Engineer: The target is a BLUF domain-containing protein: MFLVRLIYTSQVTGEFSKDDIEQIISSAKENNRRAGITGLLCFNRKYFLQVLEGTRTQVNALYHHILQDSRHTQVILLSYHEITQREFDQWHMAYVPEAGLRSEVCQRYSGSKEFNPLLMLGDSCLKLLLELRGAVPQATL

The starting nanobody, numbered sequentially along its chain: DVQLQASGGGSVQAGGSLRLSCVASQNIAFFVGVGWYRQVPGSQRERVALIFMGETDYAGSVEGRFTISRDNAKNSIYLQMNNLKPEDSAVYYCRATNAPDYWGQGTQVTVSS

Predicted complex (target, then binder):
């Protein structure tokens, strides 16, 4: 079954419960493992930016659940492509928090020092995500 | 690799205070979650305090008495424990998470009546 890559951005709502926090830490990685999904989630206080790689069916199913998640709003699909190989294959999910989104890195892929995926081309977001793979501590599956 | 070194445990009378420290071998600002867990023999490890994506959460049994904090410049995670009770006695483990979880070796806290 062939692979797809999906990239989306969304806006952080700050709606977290105790159960949501536990689910983010413990279950997102396990659910992605079961579905054969790999990816990276970048974020600051305002925006999420996520890349997902996996089969067409599994990636679309996960995206549908993401659209229903109250921890963010205004989900915007930035790109969706059939791919010949994974580029984010080291993790079922890894994270790049705000400390990894330095202004000089953001400026390399946009006209702004601020991390704002809404102001970026989808291809620029992909290039940014590819660079940010190096910001993940001890990348292993 | 990532290594976490926990310290600051010890014996204290009920009502006393302790401050636990956890020093990481890598910059803790790049972990999505940092926290403290505790375990008594024969029980599962339970979450005590967590900072995840900038939000702090505490177990109900310690809320108002314990405070988690971090100092990114020192690569350190702290747990300030006030008004300690005998039921707080446990081995305390720090945790840092991103793709995998990383755990400290633990530090024993003993609270006597």
């Amino acid at each position: 079954m062939f692979l797809v890559r999906l990239i989306y951005t969304s806006q952080v709502t700050g709606e977290f419960s105790k159960d949501d926090i536990e689910q983010i830490i413990s279950s997102a990685k396990e659910n992605n493992r079961r579905a054969g999904i790999t990816g990276l989630l970048c974020f600051n206080r305002k925006y999420f930016l996520q890349v997902l790689e996996g089969t067409r069916t599994q990636v679309n199913a996960l995206y549908h659940h993401i659209l229903q998640d109250s921890r963010h709003t205004q989900v915007i699909l930035l790109s969706y492509h059939e791919i010949t190989q994974r580029e984010f294959d080291q993790w079922h999910m890894a994270y790049v928090p705000e400390a990894g989104l330095r202004s000089e890195v953001c400026q390399r892929y946009s006209g702004s020092k601020e991390f704002n995926p809404l102001l970026m081309l989808g291809d620029s977001c992909l290039k940014l995500l590819l660079e940010l793979r190096g910001a993940v501590p001890q990348a292993t599956l | 690799d990532v290594q976490l070194q926990a310290s600051g445990g010890g014996s204290v009378q009920a009502g006393g205070s302790l401050r636990l420290s956890c020093v990481a071998s890598q910059n803790i600002a790049f972990f999505v979650g940092v926290g403290w867990y505790r375990q008594v023999p024969g029980s599962q490890r339970e979450r005590v305090a967590l900072i995840f994506m900038g939000e702090t959460d505490y177990a109900g049994s310690v809320e108002g008495r314990f405070t988690i904090s971090r100092d990114n410049a020192k690569n350190s995670i702290y747990l300030q424990m006030n008004n300690l009770k005998p039921e707080d006695s446990a081995v305390y483990y720090c945790r840092a998470t991103n793709a995998p979880d990383y755990w400290g070796q633990g530090t024993q806290v003993t609270v006597s009546s």

Analyst: Every binding outcome here is predicted from a modelled target–binder complex, so neither structures nor results are measured.

Engineer: In the binder's CDR3, T97 grazes target K29, while N98 hydrogen-bonds to K29 and the Y95 backbone and packs against Y95 and P137. Does T97N+N98D compromise recognition?

Analyst: Yes, predicted recognition suffers badly, and the model finds no reliable pose. Aspartate cannot donate the side-chain hydrogen bond that asparagine can, which may matter, but the two swaps can't be separated.

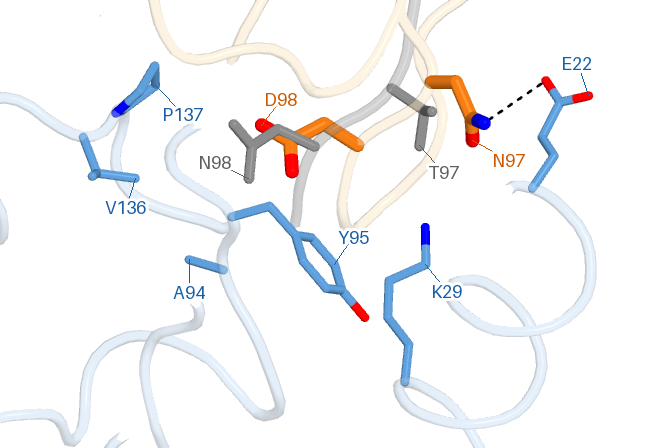
T97N+N98D near target K29, Y95 and P137, with old side chains gray, new ones orange and target residues blue. Each close-up shows one of several predicted models, with close polar atoms joined by dashes; only those that persist from model to model count as bonds in the text.

Engineer: Binder F31, in CDR1, rests on target P137. In the model, does F31L tighten or loosen the complex?

Analyst: It loosens the modelled complex greatly, leaving no dependable pose. Aromatic rings stack well on proline, and leucine probably can't replace that flat face.

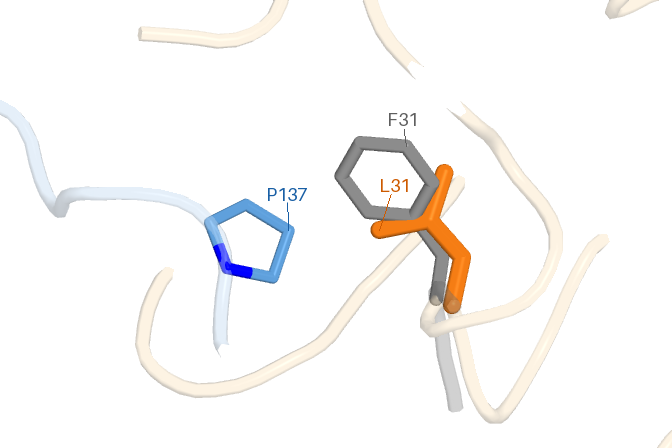
F31L beside target P137.

Engineer: Next along, binder V32 packs against target F43 and Y95. Is V32I predicted to strengthen or weaken binding?

Analyst: Predicted to weaken it, with the binder's placement now uncertain. The space by those rings may suit valine too closely to accept another carbon.

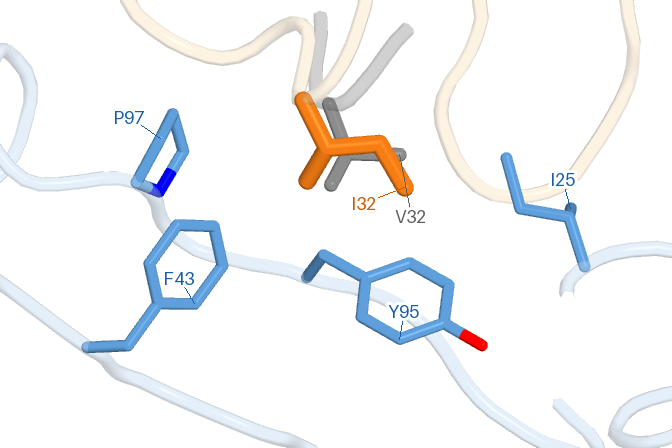
V32I near target F43 and Y95.

Engineer: Binder F30, also in CDR1, lies against target A99, G100 and P137. Does F30L compromise recognition?

Analyst: No, predicted recognition improves, and this variant becomes the parent sequence. Leucine keeps target A99 and P137 but leaves G100. Elsewhere, binder R47 loses its salt bridge to target E22, and binder F52 loses target I24. Leucine may fit more comfortably, though the contacts don't explain the gain.

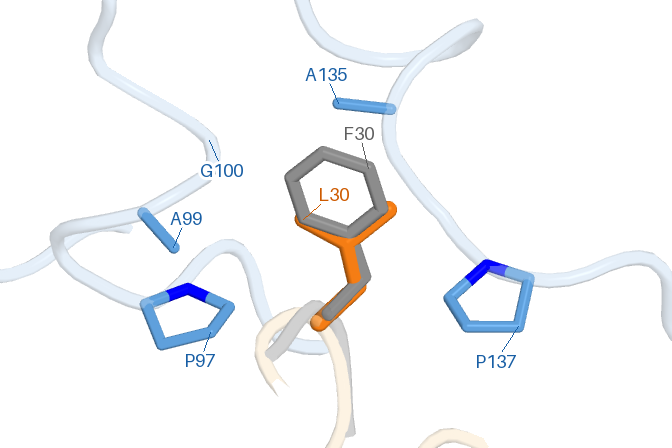
F30L near target A99, G100 and P137.

Engineer: Binder N98 still bonds to target K29 and Y95 and lies against P137. Does N98T alone tighten or loosen the modelled complex?

Analyst: It loosens it sharply, and no credible pose emerges. Threonine is polar too, but its short, branched side chain probably can't reproduce the amide's fit.

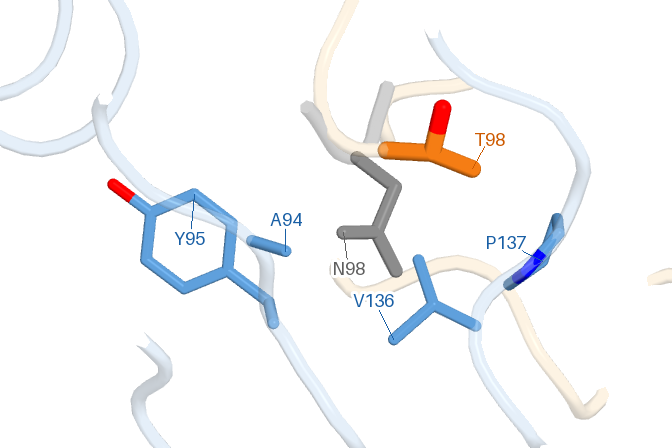
N98T near target Y95 and P137.

Engineer: In CDR1, binder A29 brushes target P97 and A99, and binder V32 sits on target F43 and Y95. Is A29D+V32T predicted to strengthen or weaken binding?

Analyst: Predicted to weaken it greatly, with no settled pose. Threonine has valine's shape but brings a hydroxyl to a nonpolar contact, while aspartate adds a charge. Either could be responsible.

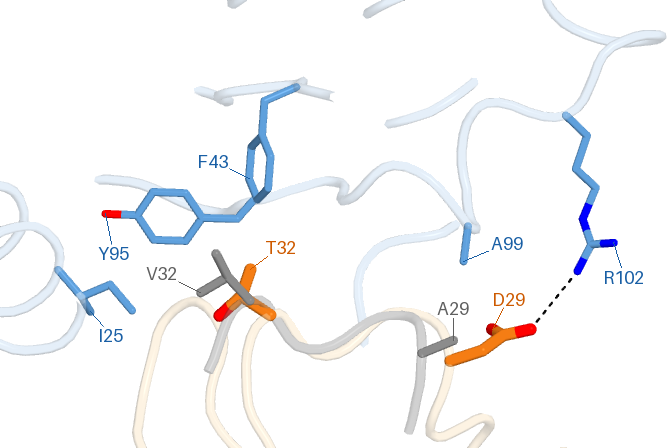
A29D+V32T near target F43, Y95 and A99.

Engineer: Does N98S compromise recognition, given that binder residue's bonds to target K29 and Y95 and its packing on Y95 and P137?

Analyst: Yes, severely in the prediction. Serine retains the hydrogen bonds and the P137 contact but stops packing against Y95. That suggests asparagine's size and shape matter along with its bonding.

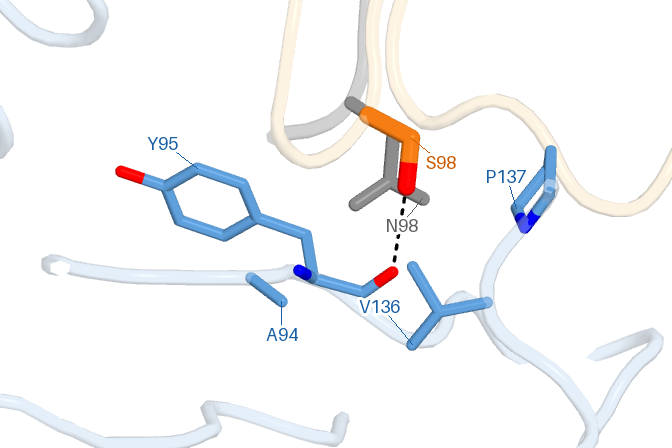
N98S near target Y95 and P137.

Engineer: Binder P100, in CDR3, only skims target K29. Does P100Y tighten or loosen the modelled complex?

Analyst: It tightens it, so P100Y joins F30L in the parent sequence. Tyrosine packs against target W91, and binder T97 gains a hydrogen bond to target K29. The ring probably covers aromatic surface that proline left unused.

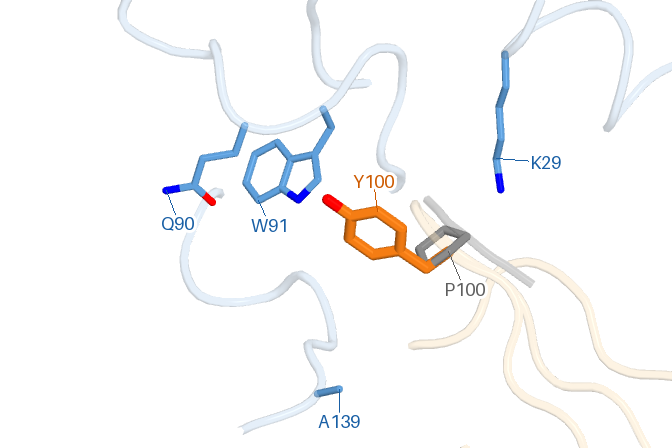
P100Y near target K29 and W91.

Engineer: Binder E55, in CDR2, touches target F16, and binder N98 holds target K29, Y95 and P137. Is E55M+N98S predicted to strengthen or weaken binding?

Analyst: Predicted to weaken it heavily. Methionine reaches target I21 as well as F16, but serine loses Y95 and bonds to the P137 backbone instead. N98S is costly alone, so it is the likelier cause, and methionine's own effect is unknown.

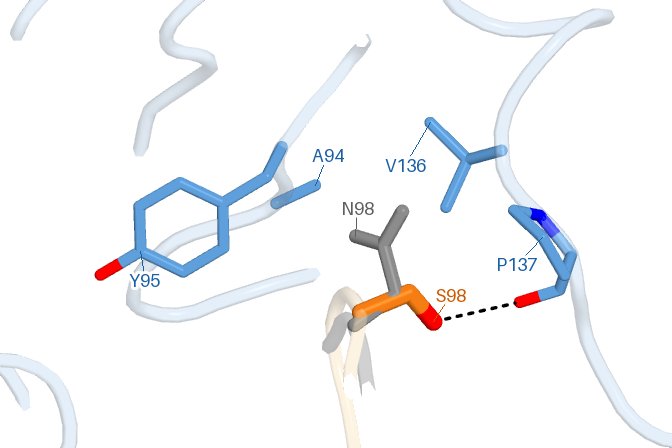
The N98S swap of this variant, near target Y95 and P137.

Engineer: Does N98R, putting a long, charged binder side chain where asparagine meets target Y95 and P137, compromise recognition?

Analyst: Yes, predicted recognition falls steeply, with no trustworthy pose. Arginine can donate hydrogen bonds, but is probably too long for a site that seems to need asparagine's geometry.

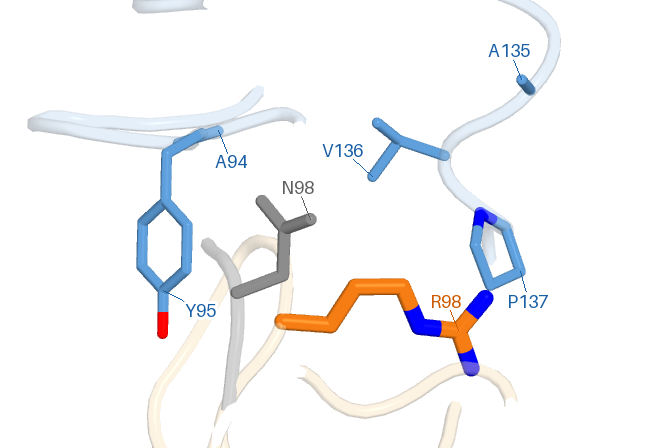
N98R near target Y95, V136 and P137.

Engineer: In the current parent sequence, binder L30 packs against target P137. Does L30I tighten or loosen the modelled complex?

Analyst: It loosens it, although isoleucine still touches P137. Binder D1 and Q26 lose hydrogen bonds to target T140 and Q138, while binder Y100 and Y102 gain contacts with target A139 and Q138. Branching nearer the backbone may shift how the binder meets the target's tail.

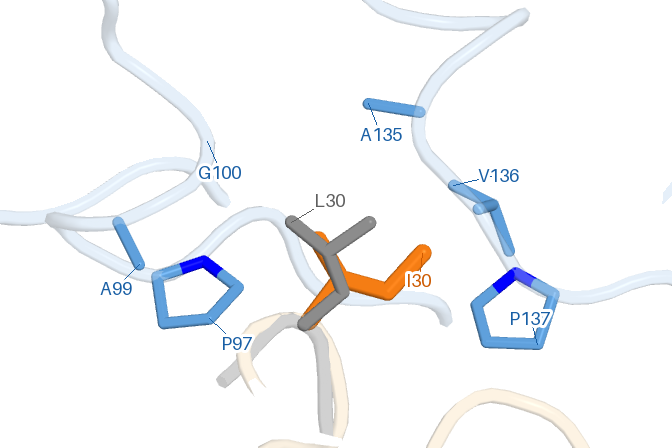
L30I near target A99 and P137.

Engineer: Binder A29 makes only glancing contact with target P97 and A99. Is A29W predicted to strengthen or weaken binding?

Analyst: Predicted to weaken it. Tryptophan does pack against target A99, so the contacts alone don't account for the loss. Its bulk may disturb CDR1.

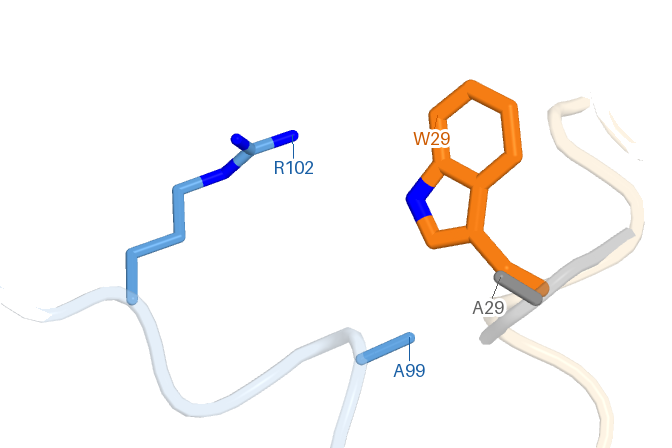
A29W near target A99 and R102.

Engineer: What about A29V+N98W, changing that same light contact along with the binder's link to target Y95 and P137? Is recognition compromised?

Analyst: Yes, drastically in the model, which can't place the binder with confidence. Tryptophan probably fits poorly, in keeping with the other swaps at binder position 98, but valine's share is unresolved.

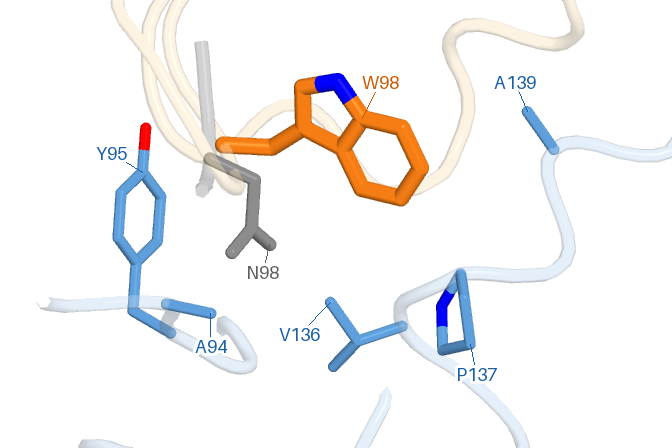
The N98W swap of this variant, near target Y95 and P137.

Engineer: In CDR3, binder A99 packs against target W91 and A94, and has a backbone hydrogen bond with K29. Does A99D tighten or loosen the modelled complex?

Analyst: It loosens it. Aspartate keeps those contacts and binder F52 regains target I24, but binder Y100 comes off target W91. A carboxylate is probably unwelcome on this nonpolar patch and may unsettle its neighbour.

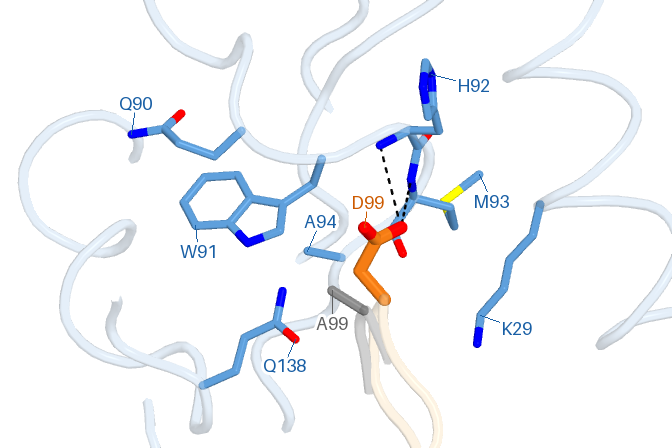
A99D near target K29, W91 and A94.

Engineer: Binder R95, in CDR3, forms a salt bridge with target E22. Is R95K predicted to strengthen or weaken binding?

Analyst: Neither; predicted binding stays about the same, and the parent sequence keeps arginine. Lysine preserves the bridge, although binder D1 and T97 lose hydrogen bonds to target T140 and K29. Either positive side chain seems to serve.

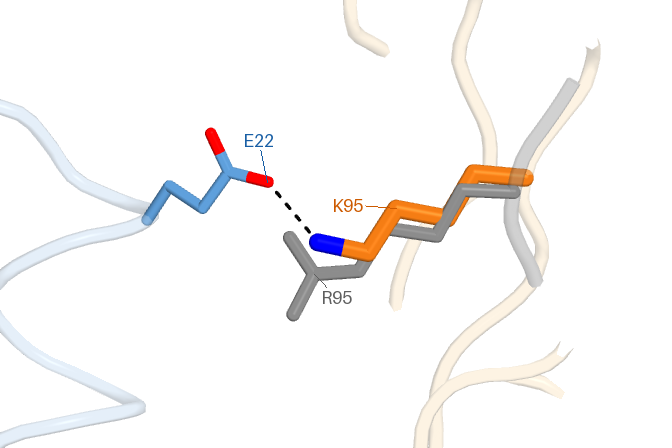
R95K beside target E22.

Engineer: Binder G33, in CDR1, has no lasting target contact, and binder T97 hydrogen-bonds to target K29. Does G33F+T97F compromise recognition?

Analyst: No, predicted recognition improves, and both swaps enter the parent sequence. Binder F33 packs against target I21 and E22, and binder F97 against target I25 and Y95. Binder M53 trades target F48 for F16 and R45, while binder F52 leaves target I25 and binder D1 loses its bond to target T140. The rings plausibly fill space along the target's helix, but neither can be credited alone.

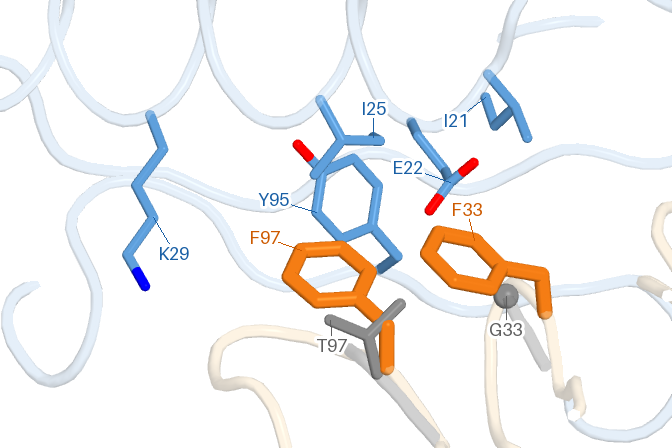
G33F+T97F near target I21, E22, I25 and Y95.

Engineer: Binder E55 now just brushes target R45. Does E55D tighten or loosen the modelled complex?

Analyst: Neither; it holds about as well, so the parent sequence stands. Aspartate forms a salt bridge with R45, and binder L50 picks up target I21. The bridge may be too exposed to water to add much.

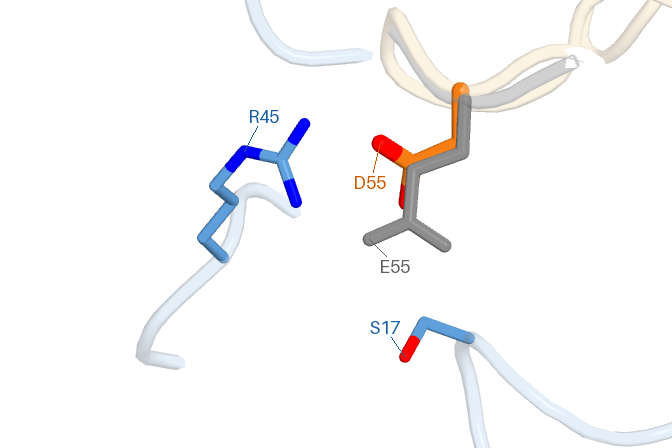
E55D near target S17 and R45.

Engineer: Which design comes out best overall?

Analyst: F30L+G33F+T97F+P100Y, which is predicted to bind far better than the start and has a confidently modelled interface. Its sequence is: DVQLQASGGGSVQAGGSLRLSCVASQNIALFVFVGWYRQVPGSQRERVALIFMGETDYAGSVEGRFTISRDNAKNSIYLQMNNLKPEDSAVYYCRAFNAYDYWGQGTQVTVSS

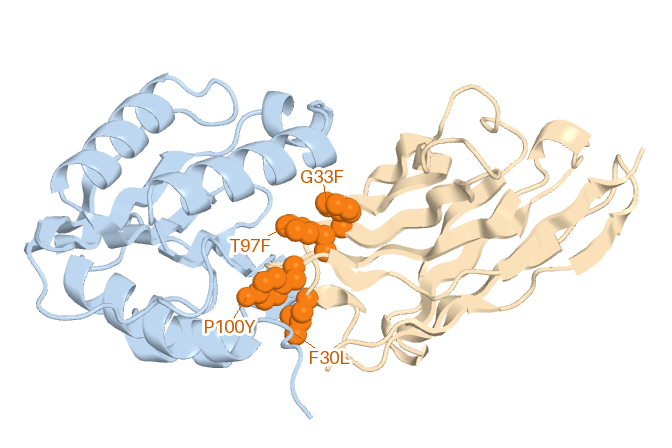
The final complex, with the target pale blue, the binder pale orange and the side chains that differ from the start as orange spheres.

Engineer: So what does this target want from a binder?

Analyst: The predictions favor close-fitting nonpolar contacts around a precisely placed asparagine. That is binder N98, which bonds to the target's Y95 backbone and packs against Y95 and P137. In CDR1 they favor leucine at 30 and phenylalanine at 31 against target P137, and valine at 32 against target Y95.

They also favor aromatic rings at binder 100, against target W91, and at 33 and 97 as a pair, covering target I21, E22, I25 and Y95. Binder F52 and M53 extend the packing to target F16 and F43. Target E22 is met by positive charge from binder R47 and position 95, where arginine and lysine do about equally well.

On the binder, the predictions argue against replacing N98, putting tryptophan at 29 or aspartate at 99, and assuming that similar hydrophobic residues are interchangeable at 30 to 32. An added contact or salt bridge does not by itself mean better predicted binding.